A proline at the start of one helix is the landmark of this site, standing among leucines, valines and isoleucines on a DUF674 domain-containing protein from Pentapetalae. The binder is a helical minibinder of 87 residues. Every structure here is predicted, and every change in binding is a computer's assessment of a modelled interface, not a measurement.

Target sequence: MASSLGTVGLKLVIDTKGKMVLYAEARKDFVDFLFNILSLPVGTVTRLLPKQDILGCLGELKEGLENLCSSYIEPSTNKDALLKLFVGISSLSLLLPNLESQSTNLYICKKNSCPLKLGNTPNTRFSSCNHFMRLRLNVANISNTDQQASGVGFVKAVATYMVMDNLIVKPLATASVISLLNESGVQYVGAIEEKEVKIGTDEGLKLLKICLQSKTVLTDLFLREKVGEK

Starting binder: HSSDSEDDEEAAEEFEELIEELEENFLEDLEELNLTPKERKFFRLSFRRMARFFRKKAKKSPPSEKDVNNFLLNAYLNKQLAREVAQ

Predicted starting complex, target first:
Amino acid sequence: MASSLGTVGLKLVIDTKGKMVLYAEARKDFVDFLFNILSLPVGTVTRLLPKQDILGCLGELKEGLENLCSSYIEPSTNKDALLKLFVGISSLSLLLPNLESQSTNLYICKKNSCPLKLGNTPNTRFSSCNHFMRLRLNVANISNTDQQASGVGFVKAVATYMVMDNLIVKPLATASVISLLNESGVQYVGAIEEKEVKIGTDEGLKLLKICLQSKTVLTDLFLREKVGEK
Amino acid sequence: HSSDSEDDEEAAEEFEELIEELEENFLEDLEELNLTPKERKFFRLSFRRMARFFRKKAKKSPPSEKDVNNFLLNAYLNKQLAREVAQ
Repeated sequence: MASSLGTVGLKLVIDTKGKMVLYAEARKDFVDFLFNILSLPVGTVTRLLPKQDILGCLGELKEGLENLCSSYIEPSTNKDALLKLFVGISSLSLLLPNLESQSTNLYICKKNSCPLKLGNTPNTRFSSCNHFMRLRLNVANISNTDQQASGVGFVKAVATYMVMDNLIVKPLATASVISLLNESGVQYVGAIEEKEVKIGTDEGLKLLKICLQSKTVLTDLFLREKVGEK
Repeated sequence: HSSDSEDDEEAAEEFEELIEELEENFLEDLEELNLTPKERKFFRLSFRRMARFFRKKAKKSPPSEKDVNNFLLNAYLNKQLAREVAQ
């Protein structure tokens, strides 16, 4: 498995005839990233809204966490505590482009019309005003996720997980795969293909965007976005 | 040299002002983005809930550097995600 260097590997199982991802085989690093989405502000509203008001597949992601047997959860981890708002930022390395430096400066303007910016260039000025607020964001722990300096994460590393196209997470098990294949139209003897992919910083934010807009996230990310362009 | 308790009070007040200003900025920007009513409501609730959380925390004690960093990164992510969804 790739280390916590900001890239994460997956194995996709693809229905080539239907042009869709049936599921992905993933390890702890990808599953922890997915579950950490639920601790972001956009993820925390899943507890406040009825399912039909939840964007994209966030509801399915939450359902997967809720249904995952506690034997797959790190012993020191409490599911309810992990759904608290705004856990650490160590798992955000896939979402923050330009984390190559050991420090990232976030520059905030106090005027309502000015945009937030994130960059590694000191003394950045906002184009719409002369106000400047210099805040130095220490993100060294994010780029070096040595055993997740902010914690042990969510799920155990020894297991392999089945991640559905709508981001429901299950333990990888033969019965689950057979059940999925039966539900998806069982005559795919020669139509199923495996493909290894990696997710870097450029794909993490895109994954999160698609997670908010779609229920076929892996298909949209790896087949549609990658098939028609670079 | 400066007083540490004076710095703590100023840090808490500055953080609360930052939260209020960034929330107002985000809510104004959100109205201008090309979002569906459902998407707009979702992002509005997301940011307001985050702001409330950090505001409550700042009232209890001076904010740590980690608290400020977490707020700023989450504010940035909310803004970028709303912009990406609006495209």

The proline is target Pro41, and the binder's second and third helices both rest against it. Each mutant is made from the running best, initially the starting binder, and compared with it.

What does K57R do in the binder's second helix? Predicted affinity stays about the same. Neither lysine nor arginine holds a steady contact with the target here, and the starting binder remains the running best.

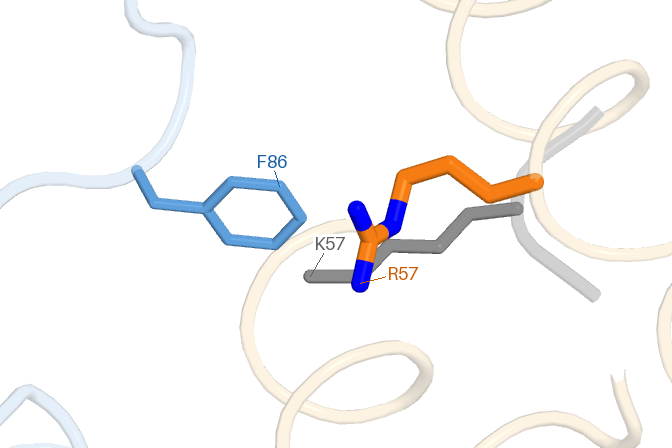
K57R near target Phe86, with the old side chain in gray, the new one in orange and the target's residues in blue. Throughout, dashed lines are the polar contacts of just the one model drawn; only those that persist from model to model count as bonds in the text.

How do F42Y and N74Q fare together? The mutant is predicted to bind more tightly and becomes the running best. Binder Tyr42 keeps the phenylalanine's contacts with target Val42, Val45, Leu49, Ile54, Leu55 and Leu58. In the third helix, Gln74 rests on target Pro41 as the asparagine did. Later models show Tyr42 hydrogen-bonding to the backbone of target Val42, a possible benefit of its hydroxyl, but neither mutation is tested alone.

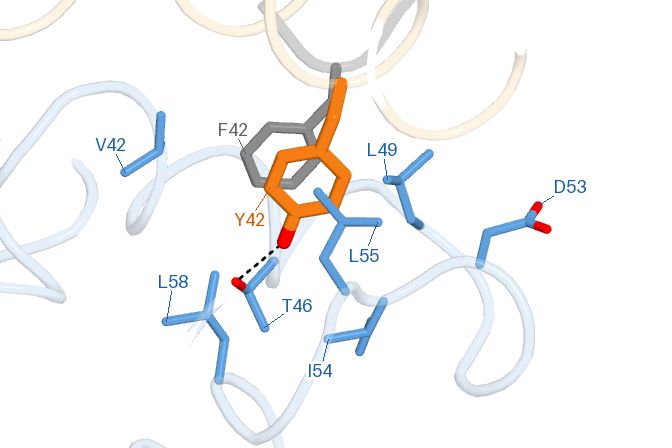
F42Y among target Val42, Leu49, Ile54, Leu55 and Leu58.

What comes of combining R49Y, M50L and N69A? Predicted affinity increases, and all three are carried forward. Binder Arg49 hydrogen-bonded to target Thr44 and lay against Leu48; the tyrosine lies against Thr44 and Leu85 and hydrogen-bonds to Arg47. Binder Leu50 keeps the methionine's contact with target Pro41, while Ala69 meets target Ile142 where the asparagine met Leu137. Less polar side chains may suit these greasy surfaces, though the credit is shared.

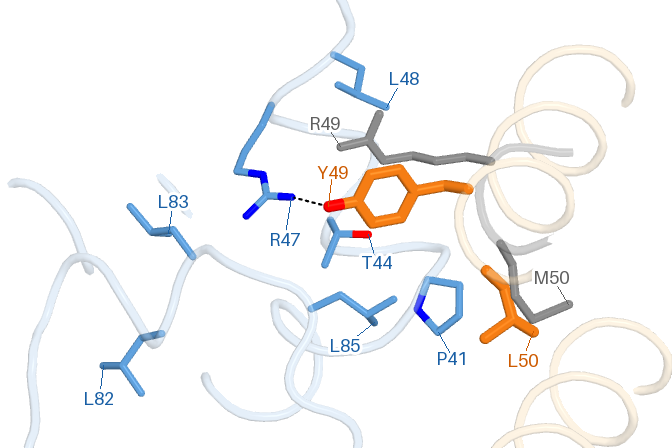
R49Y and M50L beside target Pro41, Thr44, Arg47, Leu48 and Leu85.

Where do K38Y, Y42S and S46M lead? They are predicted to diminish binding sharply, and are dropped. Binder Ser42 only grazes target Val45, vacating the hydrophobic patch that the tyrosine covered. Binder Tyr38 trades a hydrogen bond to the backbone of target Gln52 for one to Leu55. Binder Met46 reaches target Leu212 but loses the serine's bond to the Val42 backbone. The missing ring is the likeliest cause, although it is not isolated.

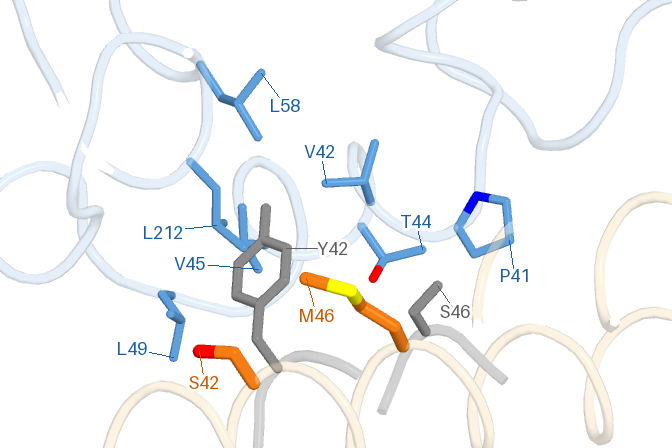
Y42S and S46M with target Pro41, Val42, Val45, Leu49, Leu58 and Leu212.

What is the effect of E24S in the first helix? It is predicted to be harmless, with no benefit either. Neither side chain engages the target steadily, and the running best keeps its glutamate.

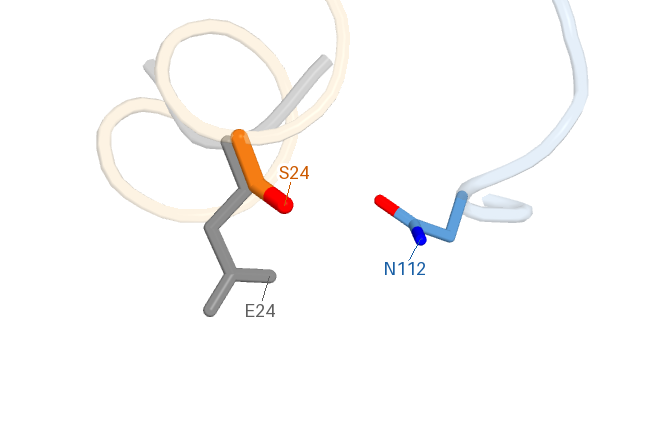
E24S near target Asn112.

And N78L, in the third helix? This mutation is predicted to boost binding, and it joins the running best. Binder Asn78 only brushed target Val42, whereas leucine settles against Pro41. A nonpolar side chain plausibly covers the proline ring better than an amide, which is costly to strip of water. The gain comes even though binder Ser46 loses its hydrogen bond to the target backbone.

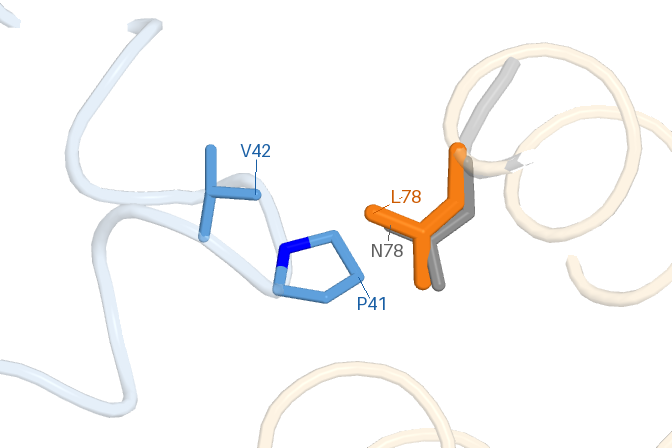
N78L beside target Pro41 and Val42.

How does a mutant with Y42I, Y49A and A69N compare? It underperforms in silico and is set aside. Binder Ile42 retains only target Leu49 and Leu55 from the tyrosine's patch, and has no hydroxyl to offer the backbone. Binder Ala49 hardly reaches target Val45, where the tyrosine spanned Thr44, Val45, Leu48 and Leu85. Binder Asn69 adds a contact with target Leu137, so the two lost rings seem the better explanation.

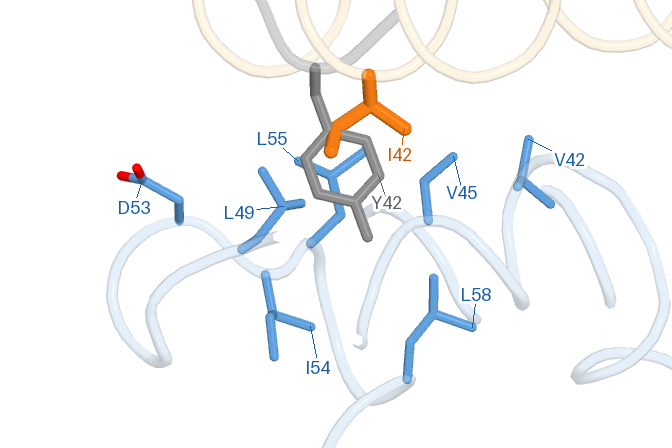
Y42I among target Val42, Val45, Leu49, Ile54, Leu55 and Leu58.

What happens when K57R is paired with L77I? Predicted affinity hardly moves, so neither is kept. Binder Arg57 again finds no steady partner. In the third helix, Ile77 holds on to target Leu95 and Leu96 and exchanges Leu40 for Leu92, apparently an even trade within a cluster of leucines.

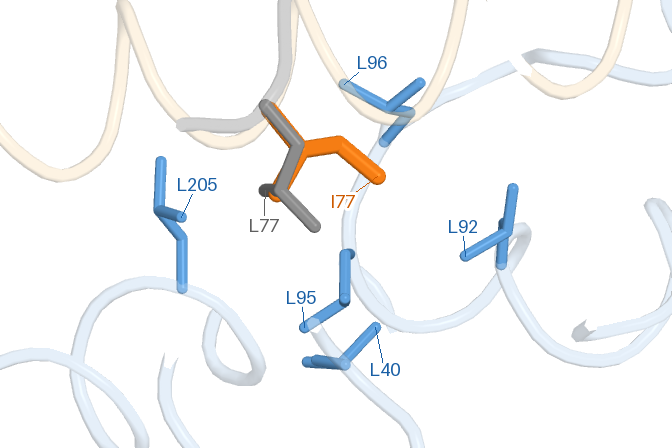
L77I among target Leu40, Leu92, Leu95 and Leu96.

What about F54M with Q80R? The mutant performs on a par with the running best in silico and does not replace it. Binder position 54 has no steady target contact with either side chain. Binder Arg80 just skims target Leu205, probably adding little to a glutamine that had no lasting partner.

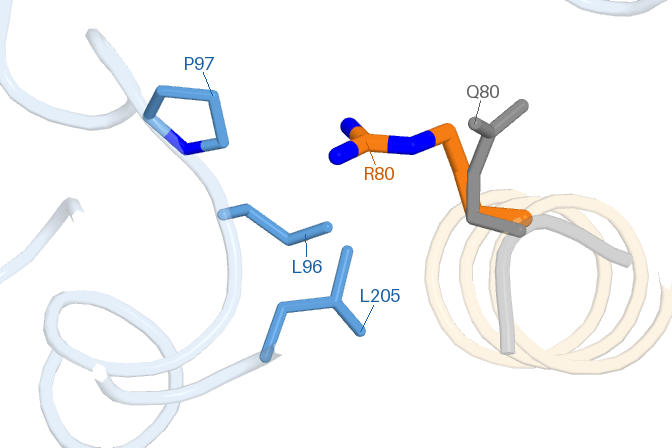
Q80R near target Leu96, Pro97 and Leu205.

Suppose K57R, K66R and L77I come together? The mutant is predicted to bind about as tightly, and the running best stands. Binder Arg66 preserves the lysine's salt bridge to target Asp146 and adds a hydrogen bond to Thr145, perhaps worth little in competition with water. Binder Ile77 again swaps target Leu40 for Leu92, and Arg57 stays out of contact.

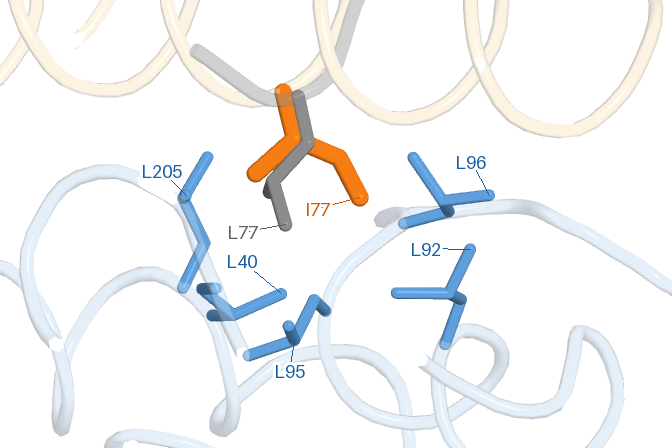
L77I with target Leu40, Leu92, Leu95 and Leu96 around it.

What follows from Q74N, L81P and E84D, all in the third helix? Predicted affinity decreases steeply, and the mutant is discarded. It cannot be placed reliably on the target, so its contacts are unknown. Binder Leu81 had nestled among target Val42, Leu205, Leu208, Lys209 and Leu212, with Glu84 against Leu205 and Lys209, while Gln74 touched the Pro41 region only lightly. Proline is the main suspect, since it both removes the leucine's bulk and tends to break helices.

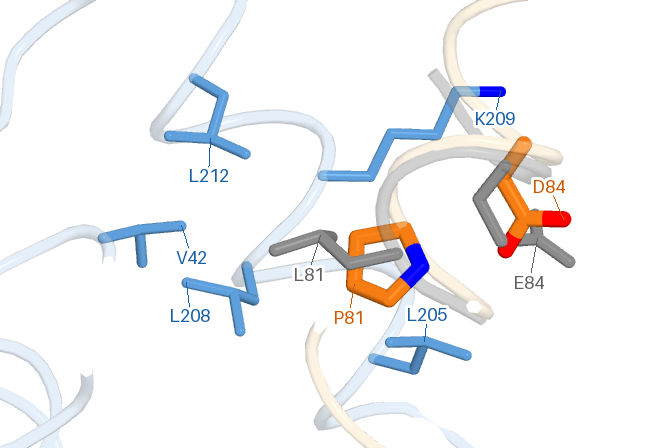
L81P and E84D, laid onto the earlier design's pose, with target Val42, Leu205, Leu208, Lys209 and Leu212.

How do K41Y, Y49L and L77R turn out? The mutant is predicted to bind far more weakly and is rejected. The binder shifts on the target. Its Arg77 touches target Leu92 but gives up Leu40, Leu95 and Leu96, and a charge among these leucines is probably costly. Binder Leu49 loses the tyrosine's reach to target Leu85. Binder Tyr41 meets target Leu49 where the lysine only grazed Asp53, evidently without making up the difference.

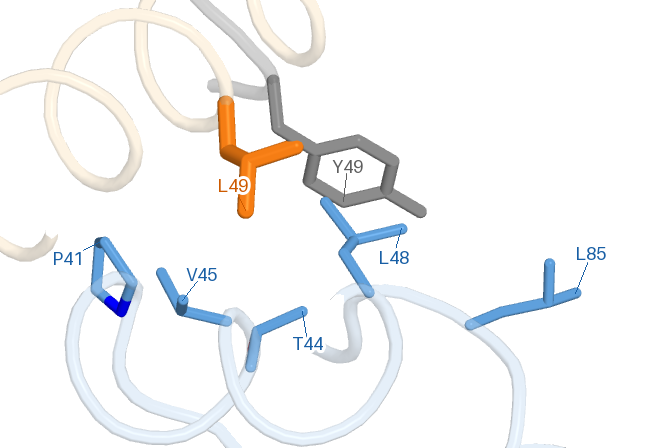
Y49L beside target Thr44, Val45, Leu48 and Leu85.

What does L77I do alone? Predicted affinity is essentially unchanged, and leucine stays. In this model binder Ile77 contacts target Leu92 and Leu96, in place of Leu40, Leu95 and Leu96. The cluster seems to accept either aliphatic shape.

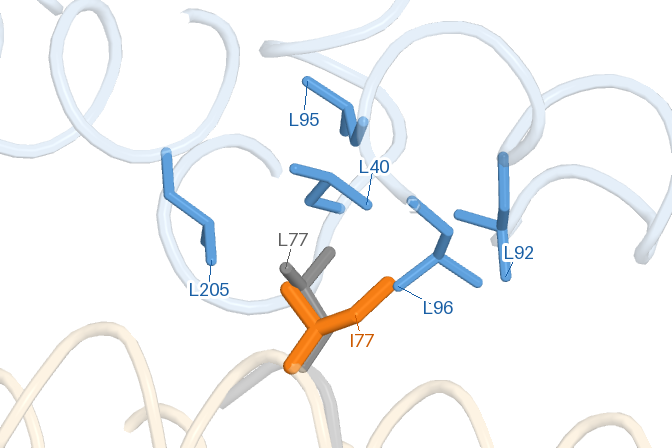
L77I alone, facing target Leu40, Leu92, Leu95 and Leu96.

What is the result of F53W with L81D? The pair is predicted to be severely harmful and is not kept. No trustworthy bound arrangement emerges. Binder Phe53 had rested on target Leu85, and tryptophan might crowd it. More likely, aspartate is a poor substitute for binder Leu81, being short and charged in a pocket lined by target Val42, Leu208 and Leu212. Both mutants that replace this leucine fare very badly, though both carry other mutations.

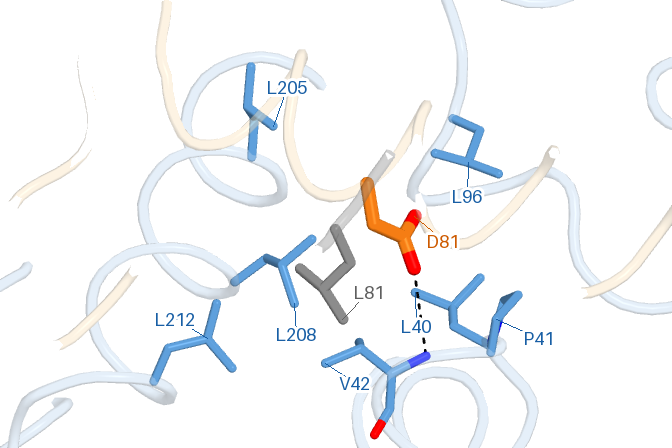
L81D with target Val42, Leu205, Leu208 and Leu212.

How do A69F and Y76R play out? Together they are predicted to be roughly neutral, and the running best is retained. Binder Phe69 leaves the alanine's partner, target Ile142, and spreads over Ile89, Leu106, Leu118, Leu135 and Leu137. Meanwhile binder Arg76 loses the tyrosine's hold on target Leu96, Leu116 and Leu118. A gain may be cancelling a loss, but separate mutants would be needed to show it.

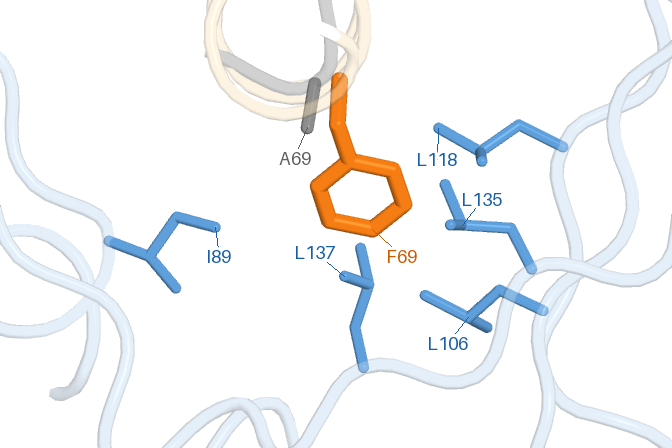
A69F, with the old binder laid onto the new pose, among target Ile89, Leu106, Leu118, Leu135 and Leu137.

And E65Q together with K66R? Predicted affinity holds about level, so neither is adopted. Binder Gln65 loses the glutamate's contact with target Leu137. Binder Arg66 lies against target Ile142 and Thr145 instead of pairing with Asp146, which suggests that the salt bridge is dispensable.

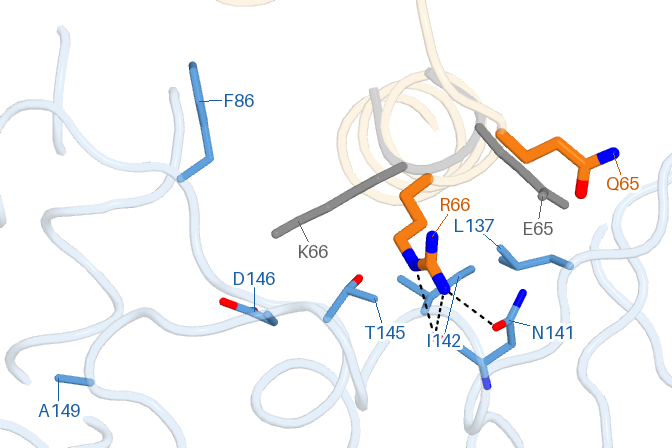
K66R and E65Q near target Leu137, Ile142, Thr145 and Asp146.

What do L72N, Y76F and L77Q bring? The mutant is predicted to bind more weakly and is left behind. Binder Phe76 keeps the tyrosine's contacts. Binder Asn72, however, abandons target Leu106 and Ile108 for Leu116, and Gln77 retains only target Leu95. Putting amides where leucines met hydrophobic surface probably explains the decline, with the share of each unknown.

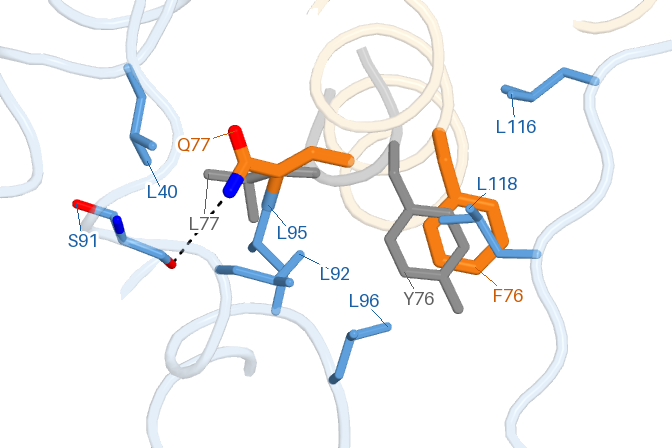
L77Q and Y76F with target Leu40, Leu95, Leu96, Leu116 and Leu118.

What does K57R do alone on the present running best? No appreciable change in binding is predicted, and lysine stays. Neither side chain makes a steady target contact, just as in the starting binder.

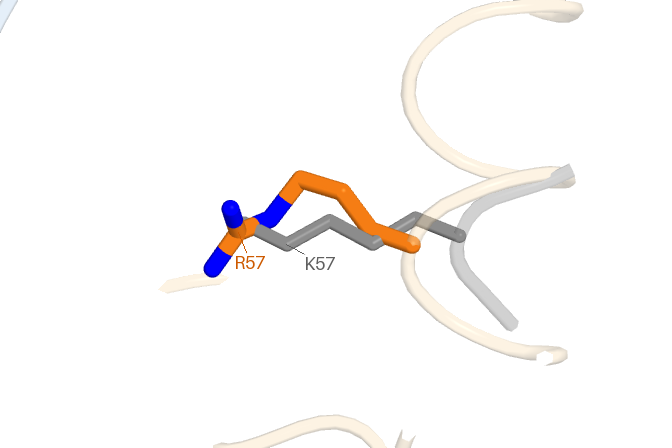
K57R, with no target residue close enough to be drawn.

The best design overall carries F42Y, R49Y, M50L, N69A, N74Q and N78L. It far outperforms the starting binder in silico, and its interface is predicted with confidence.

Final binder: HSSDSEDDEEAAEEFEELIEELEENFLEDLEELNLTPKERKYFRLSFRYLARFFRKKAKKSPPSEKDVANFLLQAYLLKQLAREVAQ

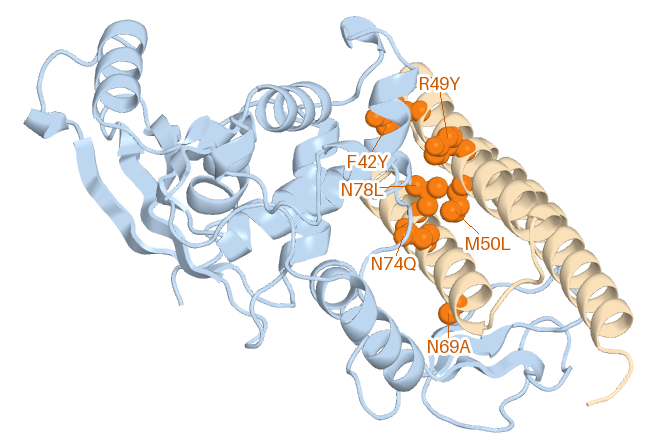
The whole final complex, with the target in pale blue, the binder in pale orange and side chains that differ from the start as orange spheres.

For this target, the predictions favor broad hydrophobic coverage from the binder's second and third helices. On the second, they favor tyrosine at position 42, over the target patch from Val42 to Leu58, and at position 49, spanning target Thr44 to Leu85. On the third, they favor leucine at 78 against target Pro41, the only gain traced to a single mutation. They also favor leucine or isoleucine at 77 beside target Leu96, and leucine at 81 in the pocket by target Leu208 and Leu212. Leucine at binder position 72 and an aromatic ring at 76 extend the cover toward target Ile108 and Leu118, though the evidence for them is less direct.

Binder positions 24, 54, 57, 65, 66 and 80 appear tolerant of the substitutions tried. Judging from mutants with several changes, the predictions argue against shrinking the rings at binder positions 42 and 49, placing polar or charged side chains at 72 or 77, and putting aspartate or proline at 81.